# Minibinder designs against an Actinomycetes NUDIX hydrolase

The target was a NUDIX hydrolase from Actinomycetes, possibly a single domain of it.

Target sequence: MKPHAEIDQVWPRDGHIRLVGHVHGMPAEGDWRMLVVRRARPDQRLEYPARVQGTRFESELPITDLLASERAALEEWDIHLTDGEVELRAGRQLDDIRGKKKIMVFPQQRVQDLSVRPYYTVKDNLSLECRTGAAL

Starting binder: SMKEEALRIAIELLKLGNRRFRKGSIELFEKLKKGEITDEELVKKLVELAKKEGVSPLIARSLAHHFIVLAQ

Co-folded model of the target and the binder:
Amino acid sequence: MKPHAEIDQVWPRDGHIRLVGHVHGMPAEGDWRMLVVRRARPDQRLEYPARVQGTRFESELPITDLLASERAALEEWDIHLTDGEVELRAGRQLDDIRGKKKIMVFPQQRVQDLSVRPYYTVKDNLSLECRTGAAL
Amino acid sequence: SMKEEALRIAIELLKLGNRRFRKGSIELFEKLKKGEITDEELVKKLVELAKKEGVSPLIARSLAHHFIVLAQ
Repeated sequence: MKPHAEIDQVWPRDGHIRLVGHVHGMPAEGDWRMLVVRRARPDQRLEYPARVQGTRFESELPITDLLASERAALEEWDIHLTDGEVELRAGRQLDDIRGKKKIMVFPQQRVQDLSVRPYYTVKDNLSLECRTGAAL
Repeated sequence: SMKEEALRIAIELLKLGNRRFRKGSIELFEKLKKGEITDEELVKKLVELAKKEGVSPLIARSLAHHFIVLAQ
């Protein structure tokens, strides 16, 4: 299995999304950061410090940072972890449960007219779904 | 509202389990509301209950997060 950032916990609360996981399949030495990448405009990236102990990492983002200009009604942001040399996709891959998108339902949080919800993609990777509109 | 949606989803998730899972889940939710367990303890104990009762751990994790919304 190629290296990736395994997600152990997702905490969508209090205007934040906090992640706990571990670097899988490579050493976790170095200065790690969480990257939150706008899928429709992947050169737009949010960066956050990651606290690393052994292979375990923690990081978090405030949902207000997802208030990007010129948003489509649906925006998707992909979660990665980087040490500046490699970029690891964040996902939950090490259990025997597939198809997490259909099973795991996270609550949404709202800021202004934006609704933010973590979700697992069809490949069991972690992303954020952001919907814009008052009727959300 | 967020709480109205969380309640609707929590009810649907509870329906996916058996009677013992639903009863144990509601007891854990009451403990959370009383401050007798933390958010982290709720997730852990719901996952343990789900495994004991043959319910997916992911259903338990989903339920726990919606209980946390409801308890706020």

All structures and outcomes here came from computed predictions, and no affinity was measured.

## Helix 4, its preceding loop and helix 1

Under S56A, interaction with the target was predicted to be strongly disfavoured. Binder S56, in the loop before helix 4, had grazed target I103, whereas alanine grazed I97. Binder L58 gained target R92, but M2 and S62 lost their packing against target Q109 and V105. The serine hydroxyl may have helped position the helix.

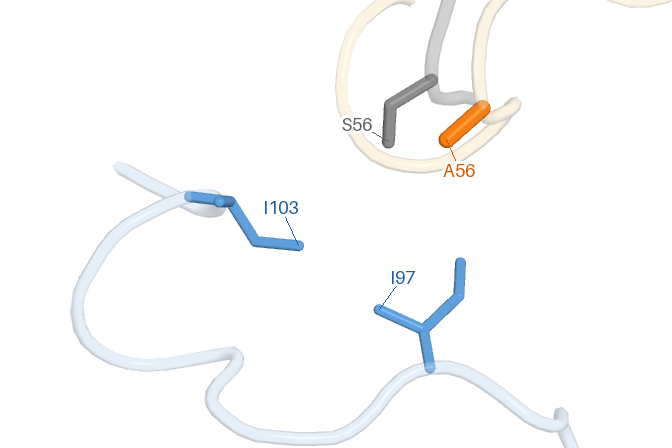
S56A near target I97 and I103, with the old side chain gray, the new one orange and target residues blue. In every panel, a dashed line is a polar contact in that particular model; some don't hold up in repeat predictions, and the text doesn't count them.

After S62E, predicted affinity was much lower. Binder S62, on helix 4, had rested against target V105 and hydrogen-bonded to its backbone. The variant could not be placed reliably, perhaps because a long, charged side chain did not fit so close to that backbone.

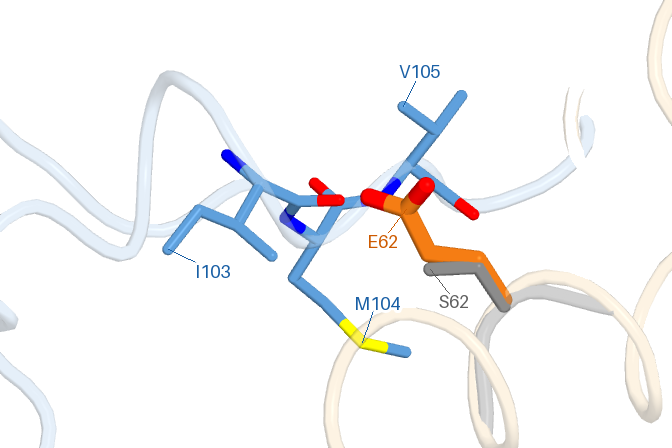
S62E laid onto the earlier pose, with target I103, M104 and V105.

With L16K, the binder was expected to bind more strongly. Neither leucine nor lysine at this helix 1 position touched the target consistently, so contacts did not explain the gain. L16K entered the working design.

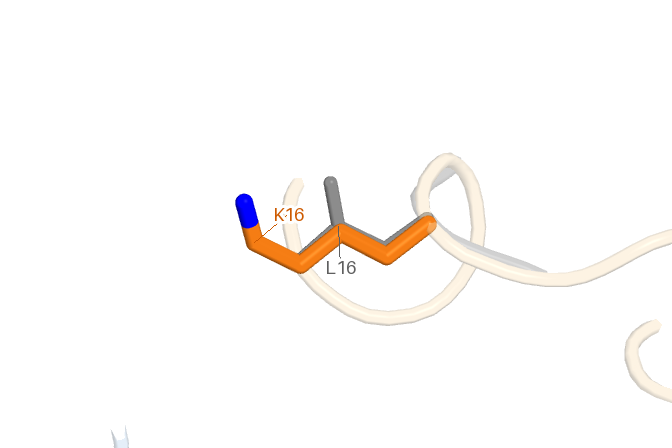
L16K, with no target residue close enough to draw.

For S56V with S62A, the computed binding outlook was strongly negative, and the placement was uncertain. Binder S56 had brushed target I97 and I103, while S62 had lain against M104 and V105. Both hydroxyls were removed, and alanine could not make a side-chain hydrogen bond to V105, but neither replacement could be blamed alone.

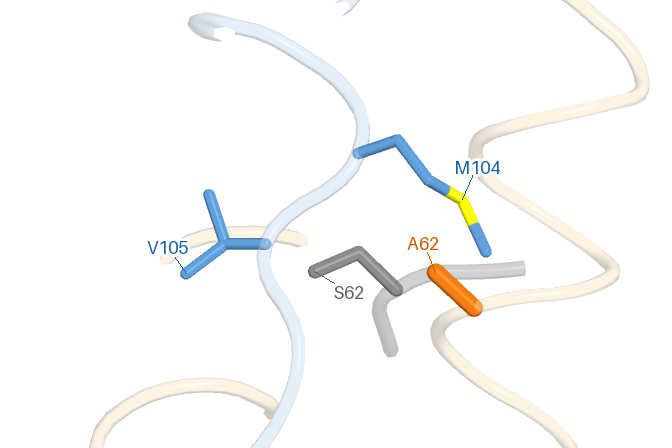
S62A beside target M104 and V105.

Predicted affinity after I68R was greatly reduced, with no dependable binding mode. Binder I68, late in helix 4, had only skimmed target W11 and R13. Arginine may have brought an unwelcome positive charge near R13 or disturbed the binder's own packing.

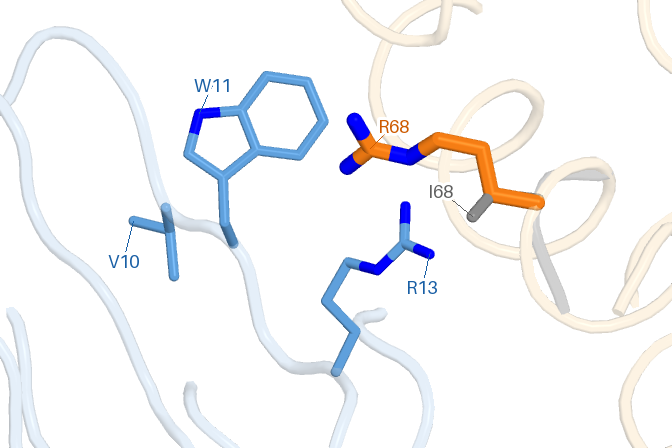
I68R laid onto the earlier pose, with target V10, W11 and R13.

Under E5M with L58Y, the modelled interaction was heavily disfavoured, and no convincing complex emerged. Binder E5, on helix 1, had hydrogen-bonded to target Q108. L58, on helix 4, had nestled among target I97, K100, I103 and M104. Methionine gave up the polar group and tyrosine may have crowded the patch, though their effects were not separated.

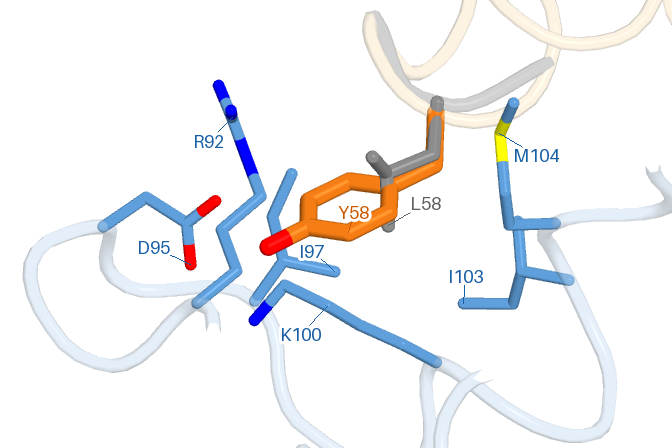
L58Y laid onto the earlier pose, with target R92, D95, I97, K100, I103 and M104.

## Around target W11, R13 and R92

After Q72N, computed affinity was far lower, and the binder's position was unresolved. Q72, its last residue, had made only glancing contact with target R13 and D14. Those contacts hardly explained such a loss from shortening an amide side chain by one carbon.

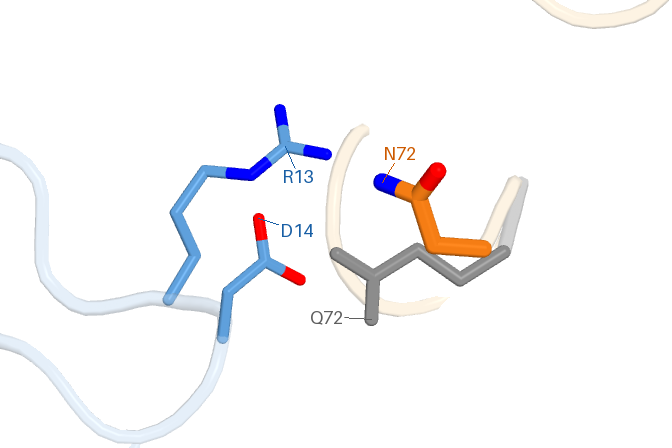
Q72N laid onto the earlier pose, with target R13 and D14.

With R61D and H65F, both on helix 4, the binder was predicted to bind less strongly. Binder R61 had sat near the like-charged target R92, and aspartate formed a salt bridge there while keeping contact with M104. Binder H65 had hydrogen-bonded to the backbone of target V10 and touched W11, F106 and P107. Phenylalanine kept W11 and P107 and added P12, but lost F106 and the hydrogen bond.

Elsewhere, binder E40 gained a salt bridge to target R13, and D39 lost contact with W11. The losses at position 65 may have outweighed the new charge pairs, but this design could not establish that.

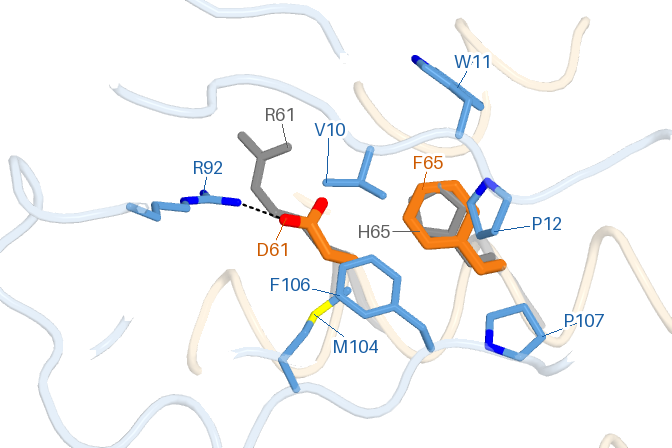
H65F and R61D with target V10, W11, P12, R92, M104, F106 and P107.

For D39E, the predicted binding outlook was sharply negative. On binder helix 3, aspartate and glutamate alike leaned on target W11 and formed a salt bridge with R13. The unchanged contacts left the loss unexplained, although the longer side chain may have fitted less comfortably.

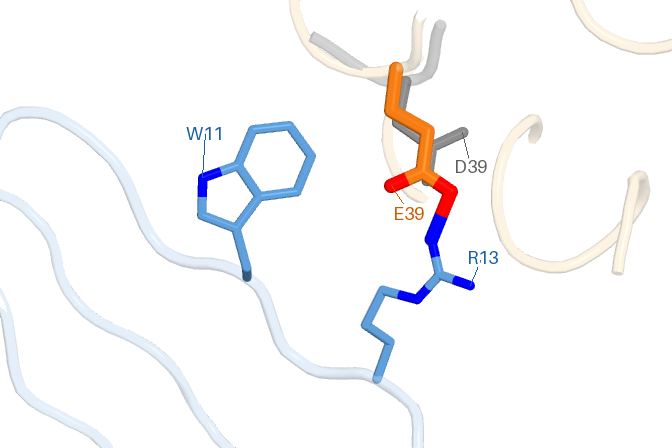
D39E with target W11 and R13.

Modelled affinity after R61A with S62T was greatly reduced, and the binder found no reliable placement. Alanine removed the positive charge near target R92, along with most of the side chain that had met M104. Threonine kept a hydroxyl but added a methyl group, which may have crowded target V105. Either could have contributed.

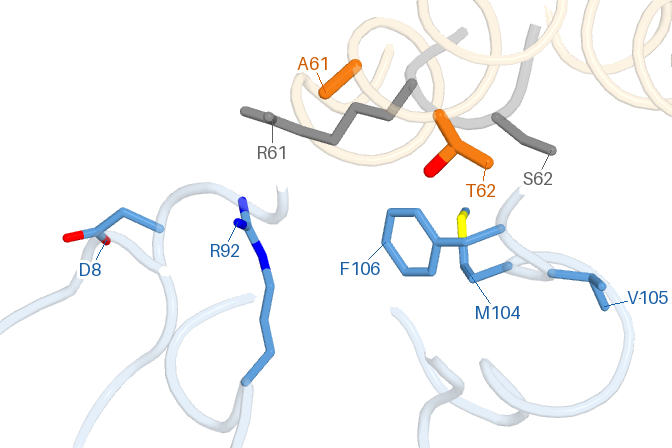
S62T and R61A with target D8, R92, M104, V105 and F106.

## The patches at target R18 and I97

Under E40K with L58Q, interaction was predicted to be strongly disfavoured, and the binder adopted a different pose. Binder E40, on helix 3, had touched target W11 and paired with R18, whereas lysine held no lasting contact. Glutamine at binder position 58 met target D95 instead of I97, K100, I103 and M104. Charge reversal beside an arginine and a polar group on a largely hydrophobic patch were both plausible causes.

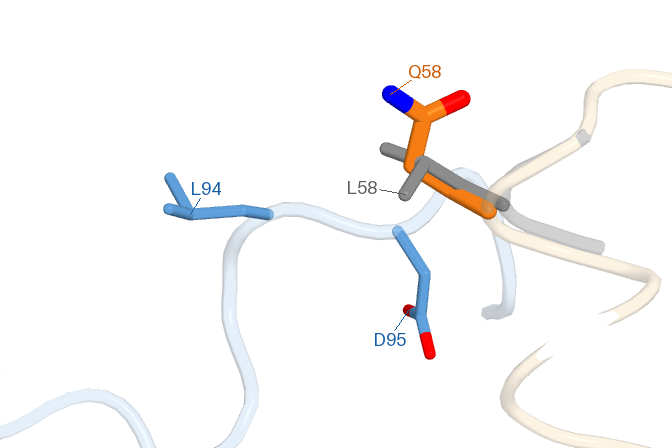
L58Q with target L94 and D95, the old binder laid onto the new pose.

After E5L with L58V, expected affinity was much lower, and the complex was poorly defined. Leucine could not reproduce binder E5's hydrogen bond to target Q108, and the shorter valine may have underfilled the patch around target I97 and I103. The two effects again could not be separated.

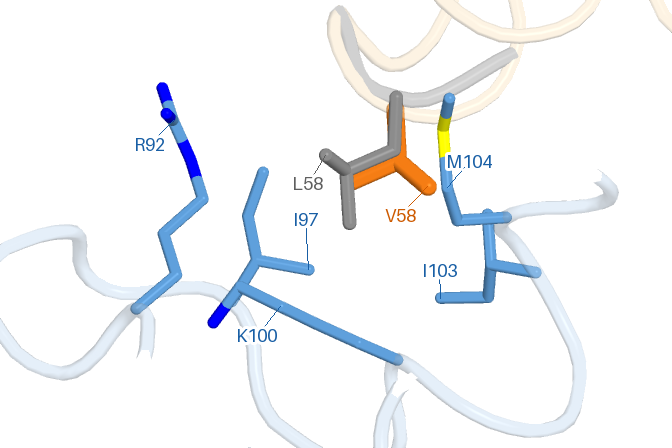
L58V laid onto the earlier pose, with target R92, I97, K100, I103 and M104.

With E40F, the binder was predicted to bind about as strongly as the working design. Phenylalanine gave up the salt bridge to target R18 and only brushed Q9 and W11, while binder I59 gained contact with target I103. The bridge therefore seemed dispensable, or its loss was offset. The working design kept E40.

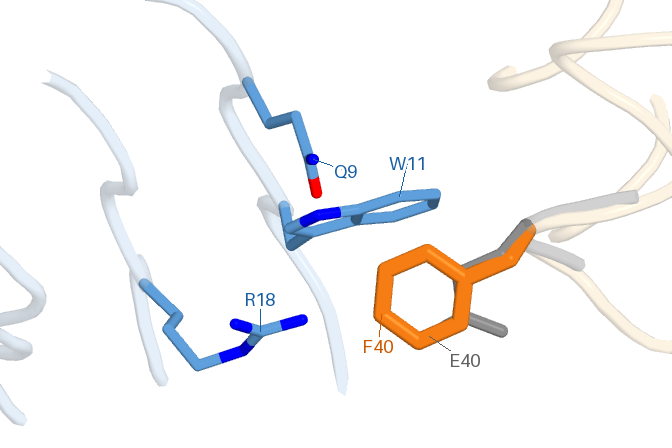
E40F with target Q9, W11 and R18.

## Facing target R92 and the Q108 to R110 stretch

For R61E, the computed binding outlook was positive. Glutamate kept the contact with target M104 and replaced the like-charge encounter with R92 by a salt bridge, the likely source of the gain. This also suggested that H65F had been the liability in the earlier pairing with R61D, although aspartate was never tried alone. R61E was carried forward.

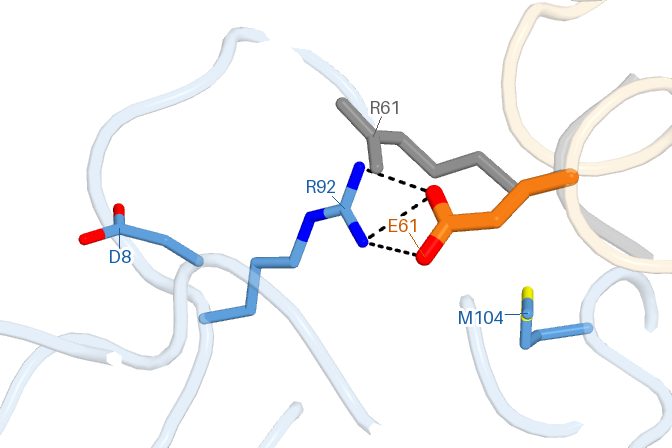
R61E with target D8, R92 and M104.

Predicted affinity after E61Y was greatly reduced. Tyrosine kept target M104, reached F106 and hydrogen-bonded to the V10 backbone, but the R92 salt bridge disappeared and binder H65 lost contact with F106. The ring's new contacts apparently could not make up for the charge pair and the disturbance to its neighbour.

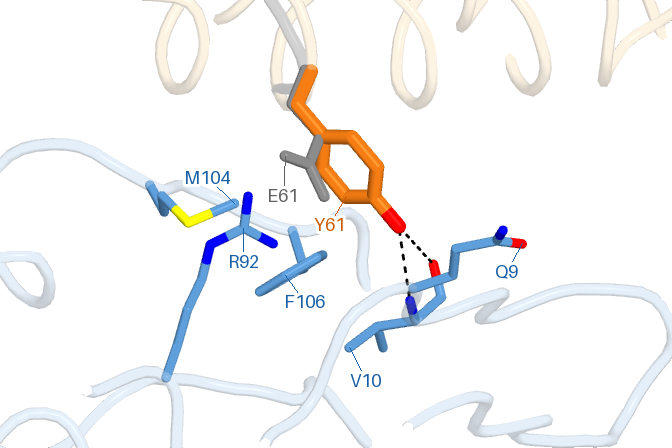
E61Y with target Q9, V10, R92, M104 and F106.

Under M2I with L13N, both on helix 1, the modelled interaction was favoured. Binder M2 had by then rested on target R110, and isoleucine touched both Q108 and R110. Neither residue at binder position 13 made steady target contact. Binder S62 shifted its packing from target V105 to M104, and L58 lost M104. The added Q108 contact may have helped, but neither replacement was tested alone. Both were kept.

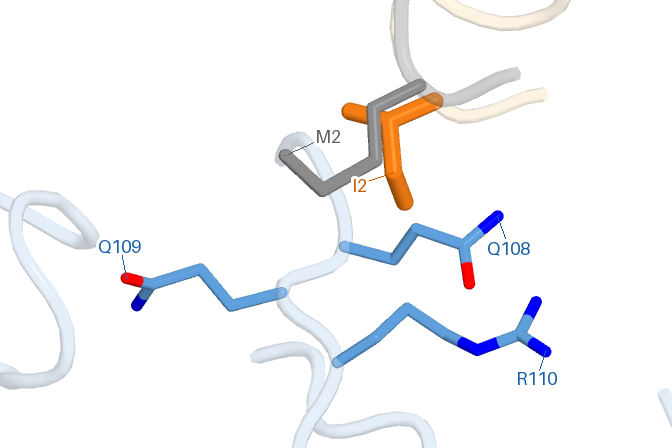
M2I with target Q108, Q109 and R110.

## The whole interface

The best design carried M2I, L13N, L16K and R61E. It had a confidently modelled interface and was predicted to bind far better than the starting binder.

Final binder: SIKEEALRIAIENLKKGNRRFRKGSIELFEKLKKGEITDEELVKKLVELAKKEGVSPLIAESLAHHFIVLAQ

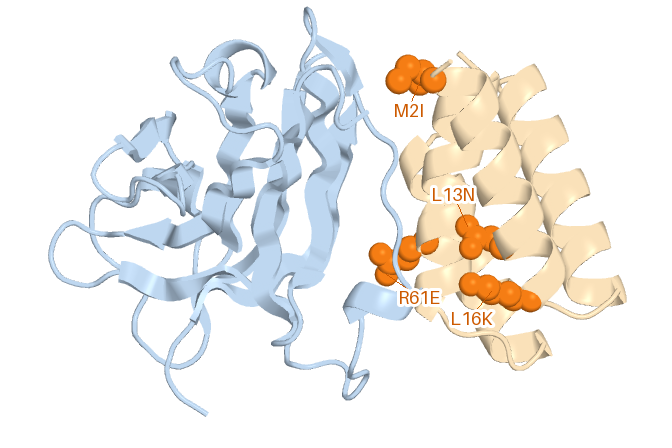
The final complex, with the target pale blue, the binder pale orange and side chains that differ from the start as orange spheres.

The predictions favoured a binder whose helix 4 followed the target surface from I97 to P107. Hydrophobic P57, L58 and I59 covered target I97, K100 and I103, while H66 and V69 met target P107. Small, polar S62 and H65 hydrogen-bonded to the target backbone at V105 and V10. On helix 1, I2 and I9 supplied nonpolar contact with target Q108, R110 and V105, and on helix 3, V43 met target W11.

Acidic side chains suited the target's arginines. The clearest case was glutamate at binder position 61, opposite target R92. Binder D39 paired with target R13, and E5 paired with R117 while hydrogen-bonding to Q108. Binder E40 paired with target R18, but phenylalanine was tolerated in its place.

The predictions argued against arginine or tyrosine at binder position 61, glutamate at 62, arginine at 68, and even the modest replacements S56A, D39E and Q72N. Designs that changed E5, L58 or H65 also fared worse, though always with a second replacement present. Overall, the models favoured preserving the close fit and backbone hydrogen bonds of helix 4 while placing a negative charge opposite target R92.